# Mutating a nanobody against a Sel1 repeat

The target is a Sel1 repeat from Budvicia aquatica: MNNPDINLSTILSDVFKKTSKKAEQGNADEQFHLGIMYVMGHGTDRDFTKARLWFEKAANQDNSLAKTAVAYLDKINPVA

The starting binder is a nanobody (VHH): QVQLQESGGGLVQAGGSLRLSCAASGSSISLYPVDWDRQAPGKQRELVATIISGGLTKYADSVKGRFTISRDNAKNTVYLQMNSLKPEDTAVYYCNAYGRPGGGPFLFYWGQGTQVTVSS

Predicted starting complex, target first:
Amino acid sequence: MNNPDINLSTILSDVFKKTSKKAEQGNADEQFHLGIMYVMGHGTDRDFTKARLWFEKAANQDNSLAKTAVAYLDKINPVA
Amino acid sequence: QVQLQESGGGLVQAGGSLRLSCAASGSSISLYPVDWDRQAPGKQRELVATIISGGLTKYADSVKGRFTISRDNAKNTVYLQMNSLKPEDTAVYYCNAYGRPGGGPFLFYWGQGTQVTVSS
Repeated sequence: MNNPDINLSTILSDVFKKTSKKAEQGNADEQFHLGIMYVMGHGTDRDFTKARLWFEKAANQDNSLAKTAVAYLDKINPVA
Repeated sequence: QVQLQESGGGLVQAGGSLRLSCAASGSSISLYPVDWDRQAPGKQRELVATIISGGLTKYADSVKGRFTISRDNAKNTVYLQMNSLKPEDTAVYYCNAYGRPGGGPFLFYWGQGTQVTVSS
């Protein structure tokens, strides 16, 4: 069971769990990271709605990258 | 601060090949995981391939065996070699670089995309 794809999936799943916990606790950097994980499908299924919600939480805490990420997400996956 | 520029898109017949380039400036691309995504008209953006800073790769099932992601640190560029192209591969292809270089804040950079059109 030494498939590189399996090893990457395990690493990403562990990162997702740790990032989610810290984002739930209010850490703005981790909220931005979690939003990106939902955009990329890292450790989770892709979910642009959840990504936007986490980016907005981080942006409300003055994370400038999260503000840029919301604009980027609108470009690549507009809500309408 | 990293800037990404995709190139190499174009019109190609089914069964043909293209190599997309994602050239980075402002920092070494080797510090970042890089994804290639694609978005066809009217469809959601989907992951195509990933290469992480340790060199591990991941591919979407629809492209596995046909596409190869690679990195050339000397040219500061990530490539997507696309073989055996199908009309279903028609999309705008985007590269993204992200991660925590040096253990710092999480960073995310994207390119503006390059069009790939595969005709039957």

Residues are numbered sequentially along each chain, not by an antibody scheme. All structures and binding outcomes here are computed by structure prediction, and none is measured.

## The site

The site is mostly helical. The target presents hydrophobic side chains at L8, L12, F32, I36, M40, Y72 and I76, acids at D29 and E30, and a histidine at H33. Its loops contribute H42 and R46.

The binder's CDR3 lies across this surface, with R100 beside the acids and F106 and F108 against target F32 and I36. CDR2 reaches target L8, while framework residues meet target R46, Y72 and I76. Each candidate is made from, and compared with, the best design so far, called the incumbent.

## K58->Y + R100->D

Carrying K58->Y + R100->D, the binder is predicted to attach less firmly. In the incumbent, K58 rests on target L8, while R100 forms salt bridges with target D29 and E30 and a hydrogen bond with H33. The candidate has no reliable pose. An aspartate facing acids plausibly repels them, although neither mutation is isolated here.

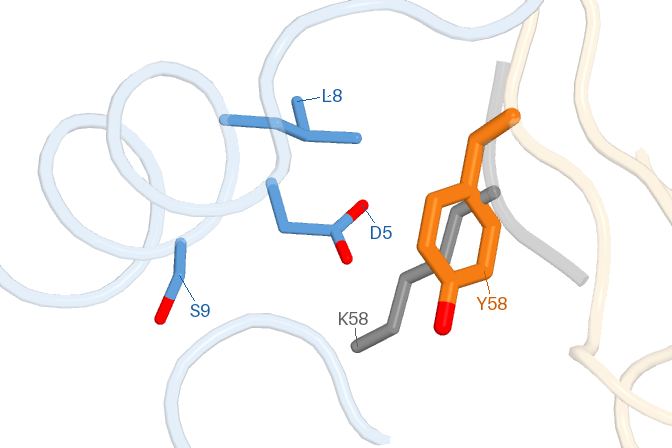
K58->Y near target D5, L8 and S9, with the old side chain gray, the new one orange and target residues blue. Throughout, dashed lines are the polar contacts of just the one model drawn; only those that persist from model to model count as bonds in the text.

## F108->H

F108->H is likely a large setback. Binder F108 sits among target F32, I36, M40 and Y72, and with histidine the model cannot place the binder convincingly. A smaller, polar ring probably pays to shed its water without filling this hydrophobic pocket.

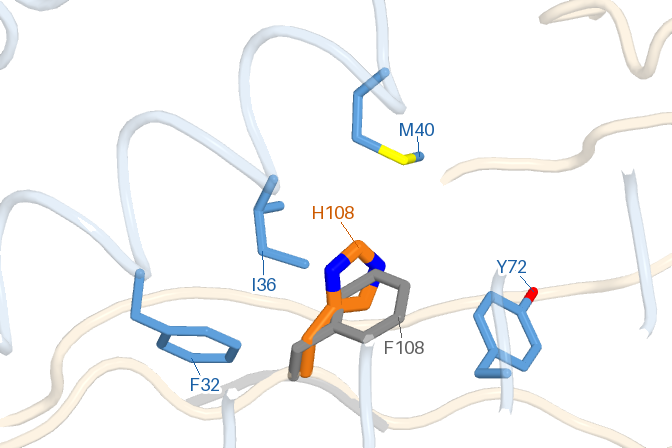
F108->H laid onto the earlier design's pose, with target F32, I36, M40 and Y72.

## K58->E

The predicted affinity of the K58->E variant comes out about even with the incumbent's, so lysine stays. Both side chains lie against target L8. Since reversing the charge matters so little, the contact seems to rely on the aliphatic stem they share.

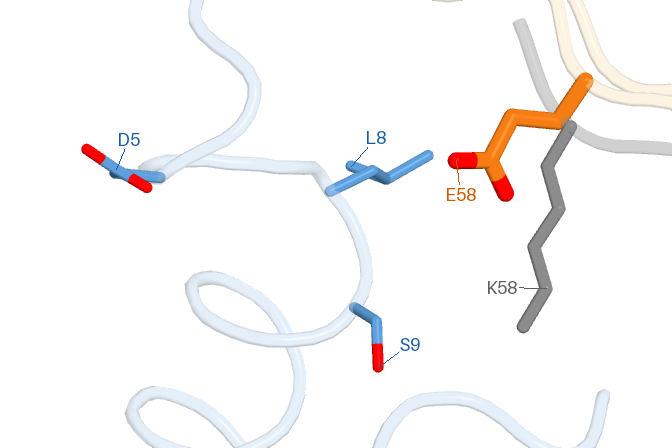
K58->E near target D5, L8 and S9.

## D35->L + F108->T

Versus the incumbent, D35->L + F108->T is predicted to bind far worse. Binder D35 touches target M40 and hydrogen-bonds to H42, a bond that leucine's side chain cannot make. Threonine offers much less surface than F108 brings to its pocket. Either loss could matter, and the candidate's pose is too uncertain to say more.

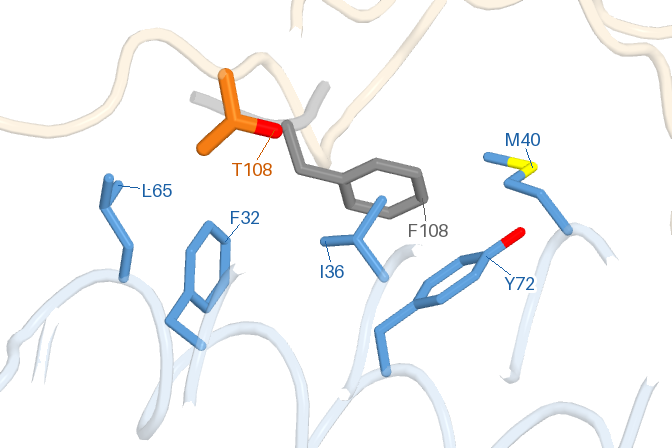
F108->T near target F32, I36, M40, L65 and Y72.

## F108->Y

With F108->Y, the binder is expected to hold the target less firmly. The ring that meets target F32, I36, M40 and Y72 gains only a hydroxyl, yet no dependable pose emerges. The pocket may lack room or a partner for that polar group.

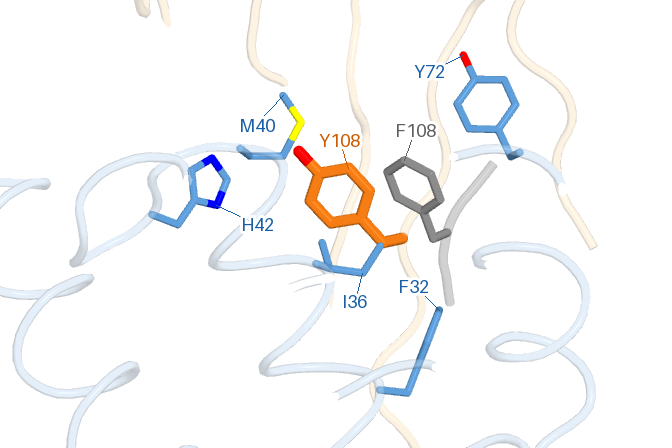
F108->Y near target F32, I36, M40, H42 and Y72.

## Y98->F + F106->Y

Y98->F + F106->Y is likely a setback. One mutation removes a hydroxyl from the binder ring lying on target H42, and the other adds one to the ring lying on target F32, H33 and I36. The resulting pose is uncertain, and this candidate cannot tell us which change is costly.

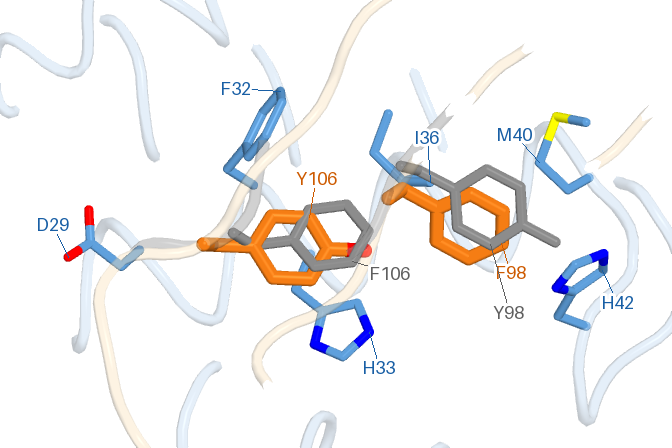
Y98->F + F106->Y near target D29, F32, H33, I36, M40 and H42.

## T50->M

In predicted affinity, T50->M comes out far ahead and becomes the incumbent. T50, in the binder's CDR2, has no consistent contact with the target, whereas methionine reaches target L8, L12 and H42. The long, flexible, nonpolar side chain appears to fill a gap that threonine is too short to cross.

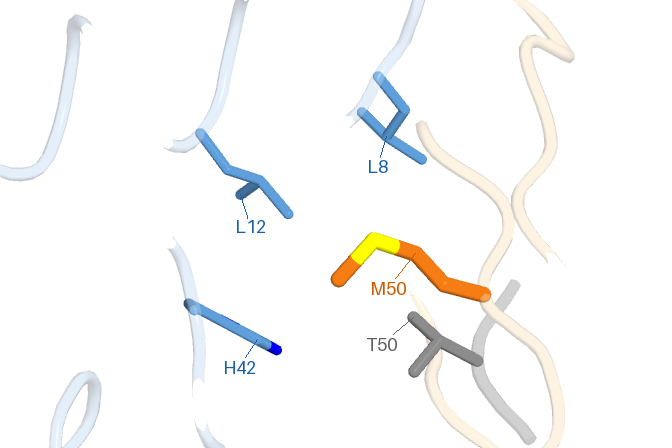
T50->M near target L8, L12 and H42.

## N96->V

Versus the incumbent, N96->V is predicted to bind better, and it is kept alongside M50. The binder residue touches target M40 before and after. The asparagine's hydrogen bond to target Y72, present at the start, is already absent from the incumbent's contacts. Valine probably gives up little, then, and offers methionine a more hydrophobic neighbor.

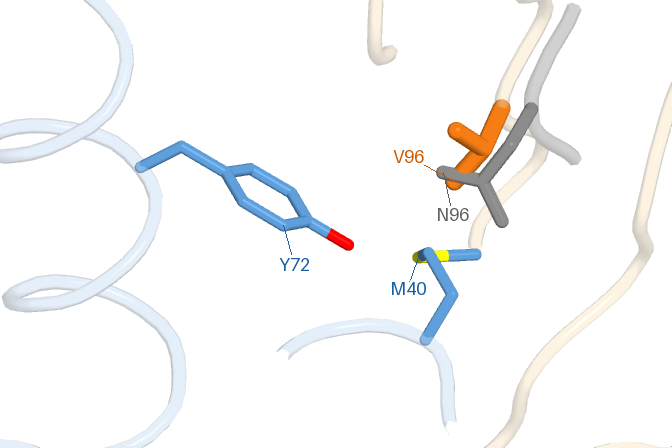
N96->V near target M40 and Y72.

## G104->S + F106->Y

Carrying G104->S + F106->Y, the binder is predicted to attach far less firmly. Binder position 104 makes no lasting contact as either residue. Y106 keeps target F32 and H33 but loses I36 and the backbone hydrogen bond to D29.

The changes spread. Binder R100 loses its bond to target H33, K58 loses one to target S9, and F108 trades target M40 for A69. Binder Y98 gains contact with target I36 and a bond to H42. CDR3 seems to have shifted, perhaps because glycine permits a backbone shape that serine resists.

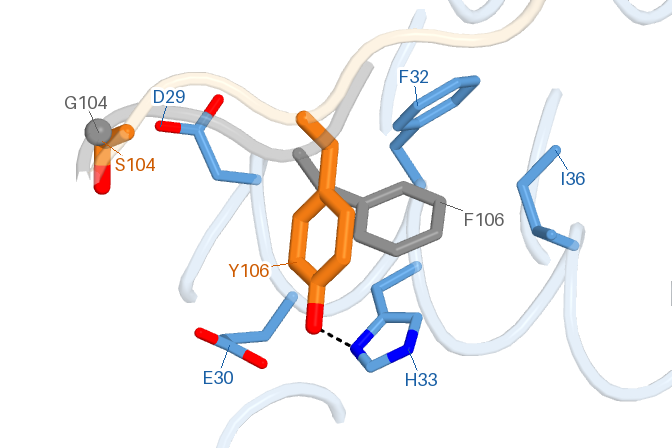
G104->S + F106->Y near target D29, E30, F32, H33 and I36.

## I52->D + F106->E

I52->D + F106->E is likely a severe setback, and the model finds no convincing pose. Both mutations put acids at hydrophobic contacts: binder I52 lies on target L8, and F106 on target F32, H33 and I36. Burying charge is costly, and the glutamate would also sit near target D29.

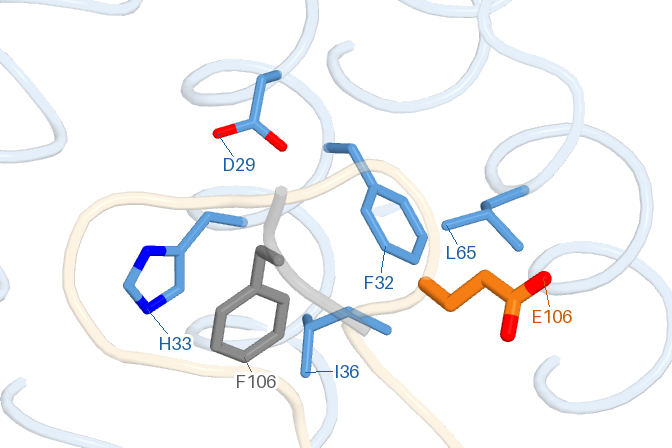
F106->E laid onto the earlier design's pose, with target D29, F32, H33, I36 and L65.

## L56->W

The computed affinity of the L56->W variant falls behind the incumbent's. Binder L56 only grazes target I6, L8 and I11, while tryptophan settles against target P4, near the chain's end. The contacts do not explain the decline, but they show that a new contact need not be a gain.

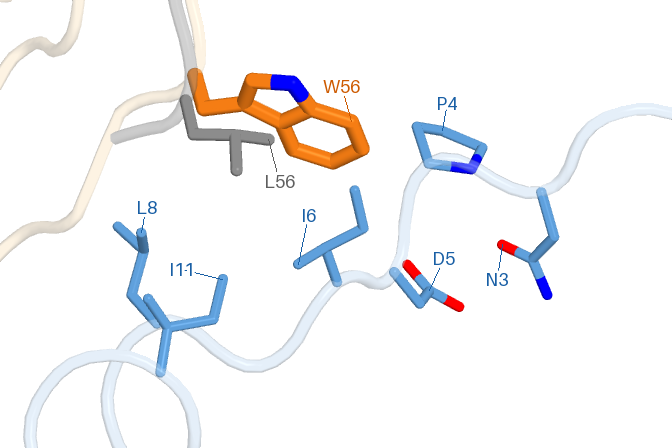
L56->W near target N3, P4, D5, I6, L8 and I11.

## Y98->F

Versus the incumbent, Y98->F is predicted to bind far worse. The ring still lies on target H42, but elsewhere binder F108 loses target F32, and the hydrogen bonds from binder K58 to target S9 and binder Q112 to target K75 disappear. The hydroxyl has no steady bond to the target in the incumbent, so its role may be indirect, perhaps in positioning the loop.

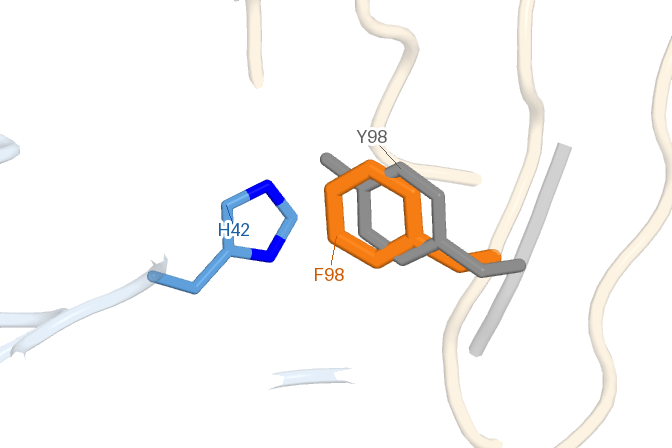
Y98->F near target H42.

## Y98->F + F108->L

With Y98->F + F108->L, the binder is expected to attach much more weakly. F98 stays on target H42, but L108 retains only target I36, giving up F32, M40 and Y72. Binder R100 and Q112 lose their bonds to target H33 and K75. Leucine appears to underfill the pocket, although Y98->F alone already accounts for a large drop.

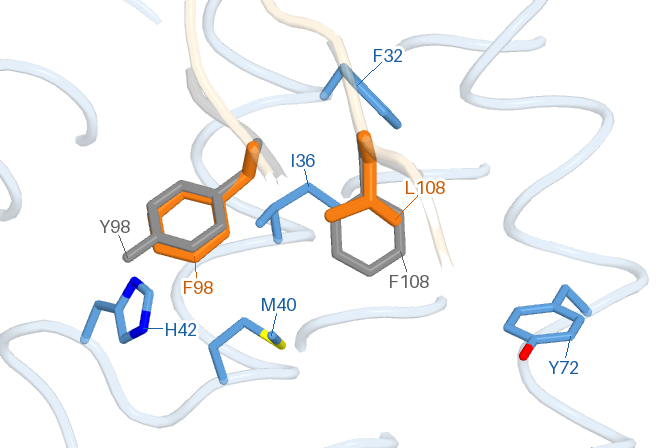
Y98->F + F108->L near target F32, I36, M40, H42 and Y72.

## F106->N + F108->Y

F106->N + F108->Y is likely a major setback, with no trustworthy pose. Both binder phenylalanines lie on target F32 and I36. Asparagine removes one ring, and tyrosine repeats a change that was unfavorable alone, so this nonpolar patch probably loses cover while gaining polar neighbors.

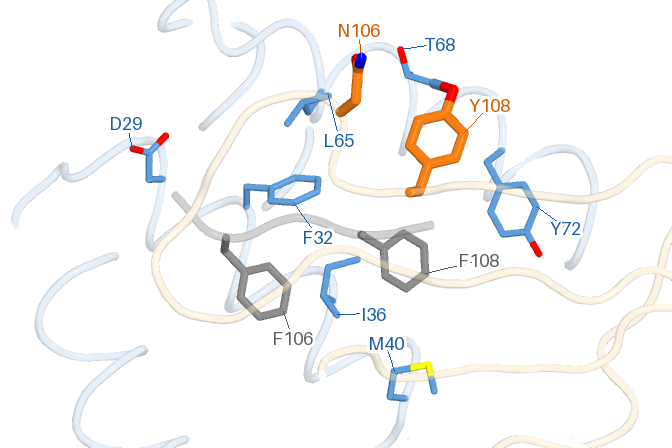
F106->N + F108->Y near target D29, F32, I36, M40, L65, T68 and Y72.

## F106->Y

In predicted affinity, F106->Y comes out about even and is not adopted. Y106 preserves the backbone bond to target D29 and the contacts with F32, H33 and I36, although binder Q112 loses its bond to target K75. Unlike position 108, this position accepts a hydroxyl. That points to G104->S and Y98->F as the likelier liabilities in the earlier pairs with F106->Y.

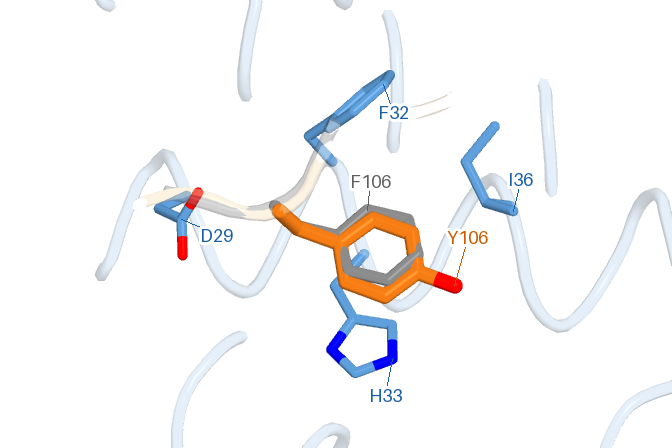
F106->Y near target D29, F32, H33 and I36.

## P105->K

Versus the incumbent, P105->K is predicted to bind about equally well, so proline stays. Either residue only brushes target D29, and binder Q112 again loses its bond to target K75. The lysine forms no salt bridge: opposite charges can be close without pairing.

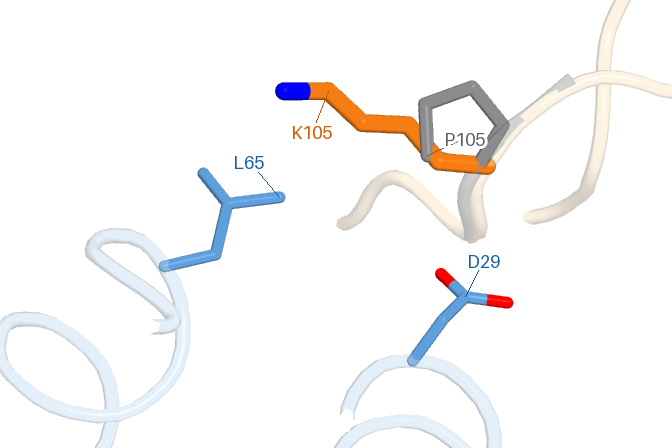
P105->K near target D29 and L65.

## Y98->K + L107->Q

Carrying Y98->K + L107->Q, the binder is predicted to attach far less firmly, and its placement is uncertain. Lysine replaces the ring on target H42 with a flexible, charged chain, while glutamine replaces a leucine that just skims target L65. The known sensitivity of binder position 98 makes it the likelier cause, but the pair does not prove this.

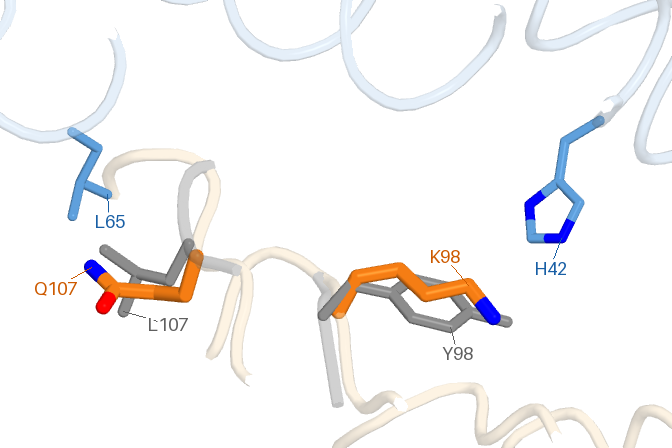
Y98->K + L107->Q near target H42 and L65.

## V96->F + F106->N

V96->F + F106->N is likely a large step back, again without a reliable pose. Phenylalanine may be too bulky where binder V96 meets target M40, and asparagine cannot replace the ring against target F32, H33 and I36. Neither mutation is tested alone.

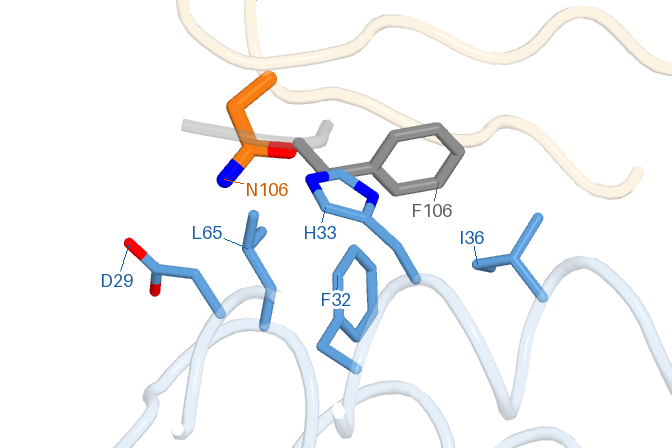
F106->N near target D29, F32, H33, I36 and L65.

## P33->S + F106->Y

The predicted affinity of the P33->S + F106->Y variant comes out ahead, and both mutations are kept. Y106 holds the same contacts as phenylalanine with target D29, F32, H33 and I36, while binder Q112 loses its bond to target K75.

Because F106->Y alone is neutral on the same incumbent, P33->S appears to supply the gain, at least alongside Y106. Binder position 33 has no steady target contact before or after, so the contacts offer no explanation. Removing proline may relax CDR1.

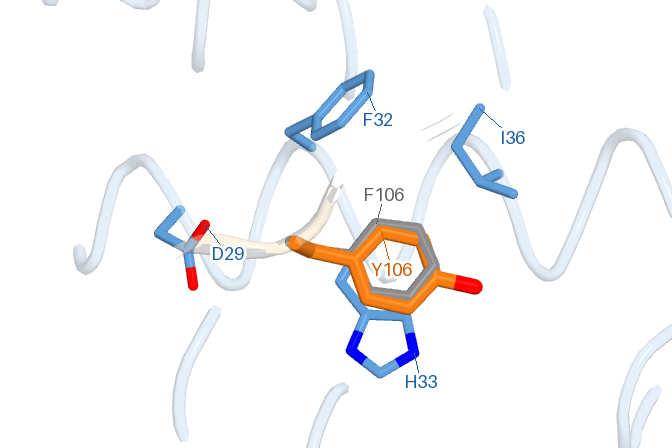
F106->Y near target D29, F32, H33 and I36.

## The best design

The best design carries P33->S + T50->M + N96->V + F106->Y. It has a confidently modelled interface and is predicted to bind far better than the start.

Its sequence is: QVQLQESGGGLVQAGGSLRLSCAASGSSISLYSVDWDRQAPGKQRELVAMIISGGLTKYADSVKGRFTISRDNAKNTVYLQMNSLKPEDTAVYYCVAYGRPGGGPYLFYWGQGTQVTVSS

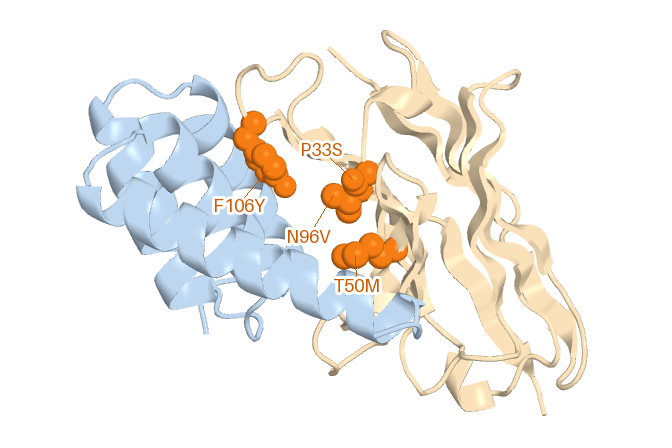
The final complex, with the target pale blue, the binder pale orange and side chains that differ from the start as orange spheres.

## What this target wants

The predictions favor close hydrophobic contact along the target's helices. Binder position 108 prefers phenylalanine against target F32, I36, M40 and Y72, and position 106 accepts phenylalanine or tyrosine. Position 98 prefers tyrosine beside target H42. Methionine at binder position 50, reaching target L8, L12 and H42, gives the largest predicted gain. Compact, nonpolar valine suits position 96 beside target M40, and serine at 33 seems to help indirectly.

The best model also retains polar pairs: binder R100 with target D29, E30 and H33, binder D35 with target H42, and binder D37 with target R46. None is tested by a single mutation, so their individual worth is unknown. Binder positions 58 and 105 tolerate the charge changes tried alone.

The predictions argue against replacing binder F108, removing the hydroxyl of Y98 or putting tryptophan at 56. With less certainty, since the evidence comes from pairs, they also disfavor replacing G104, adding bulk at 96, placing acids at 52 or 100, and putting a nonaromatic polar residue at 106.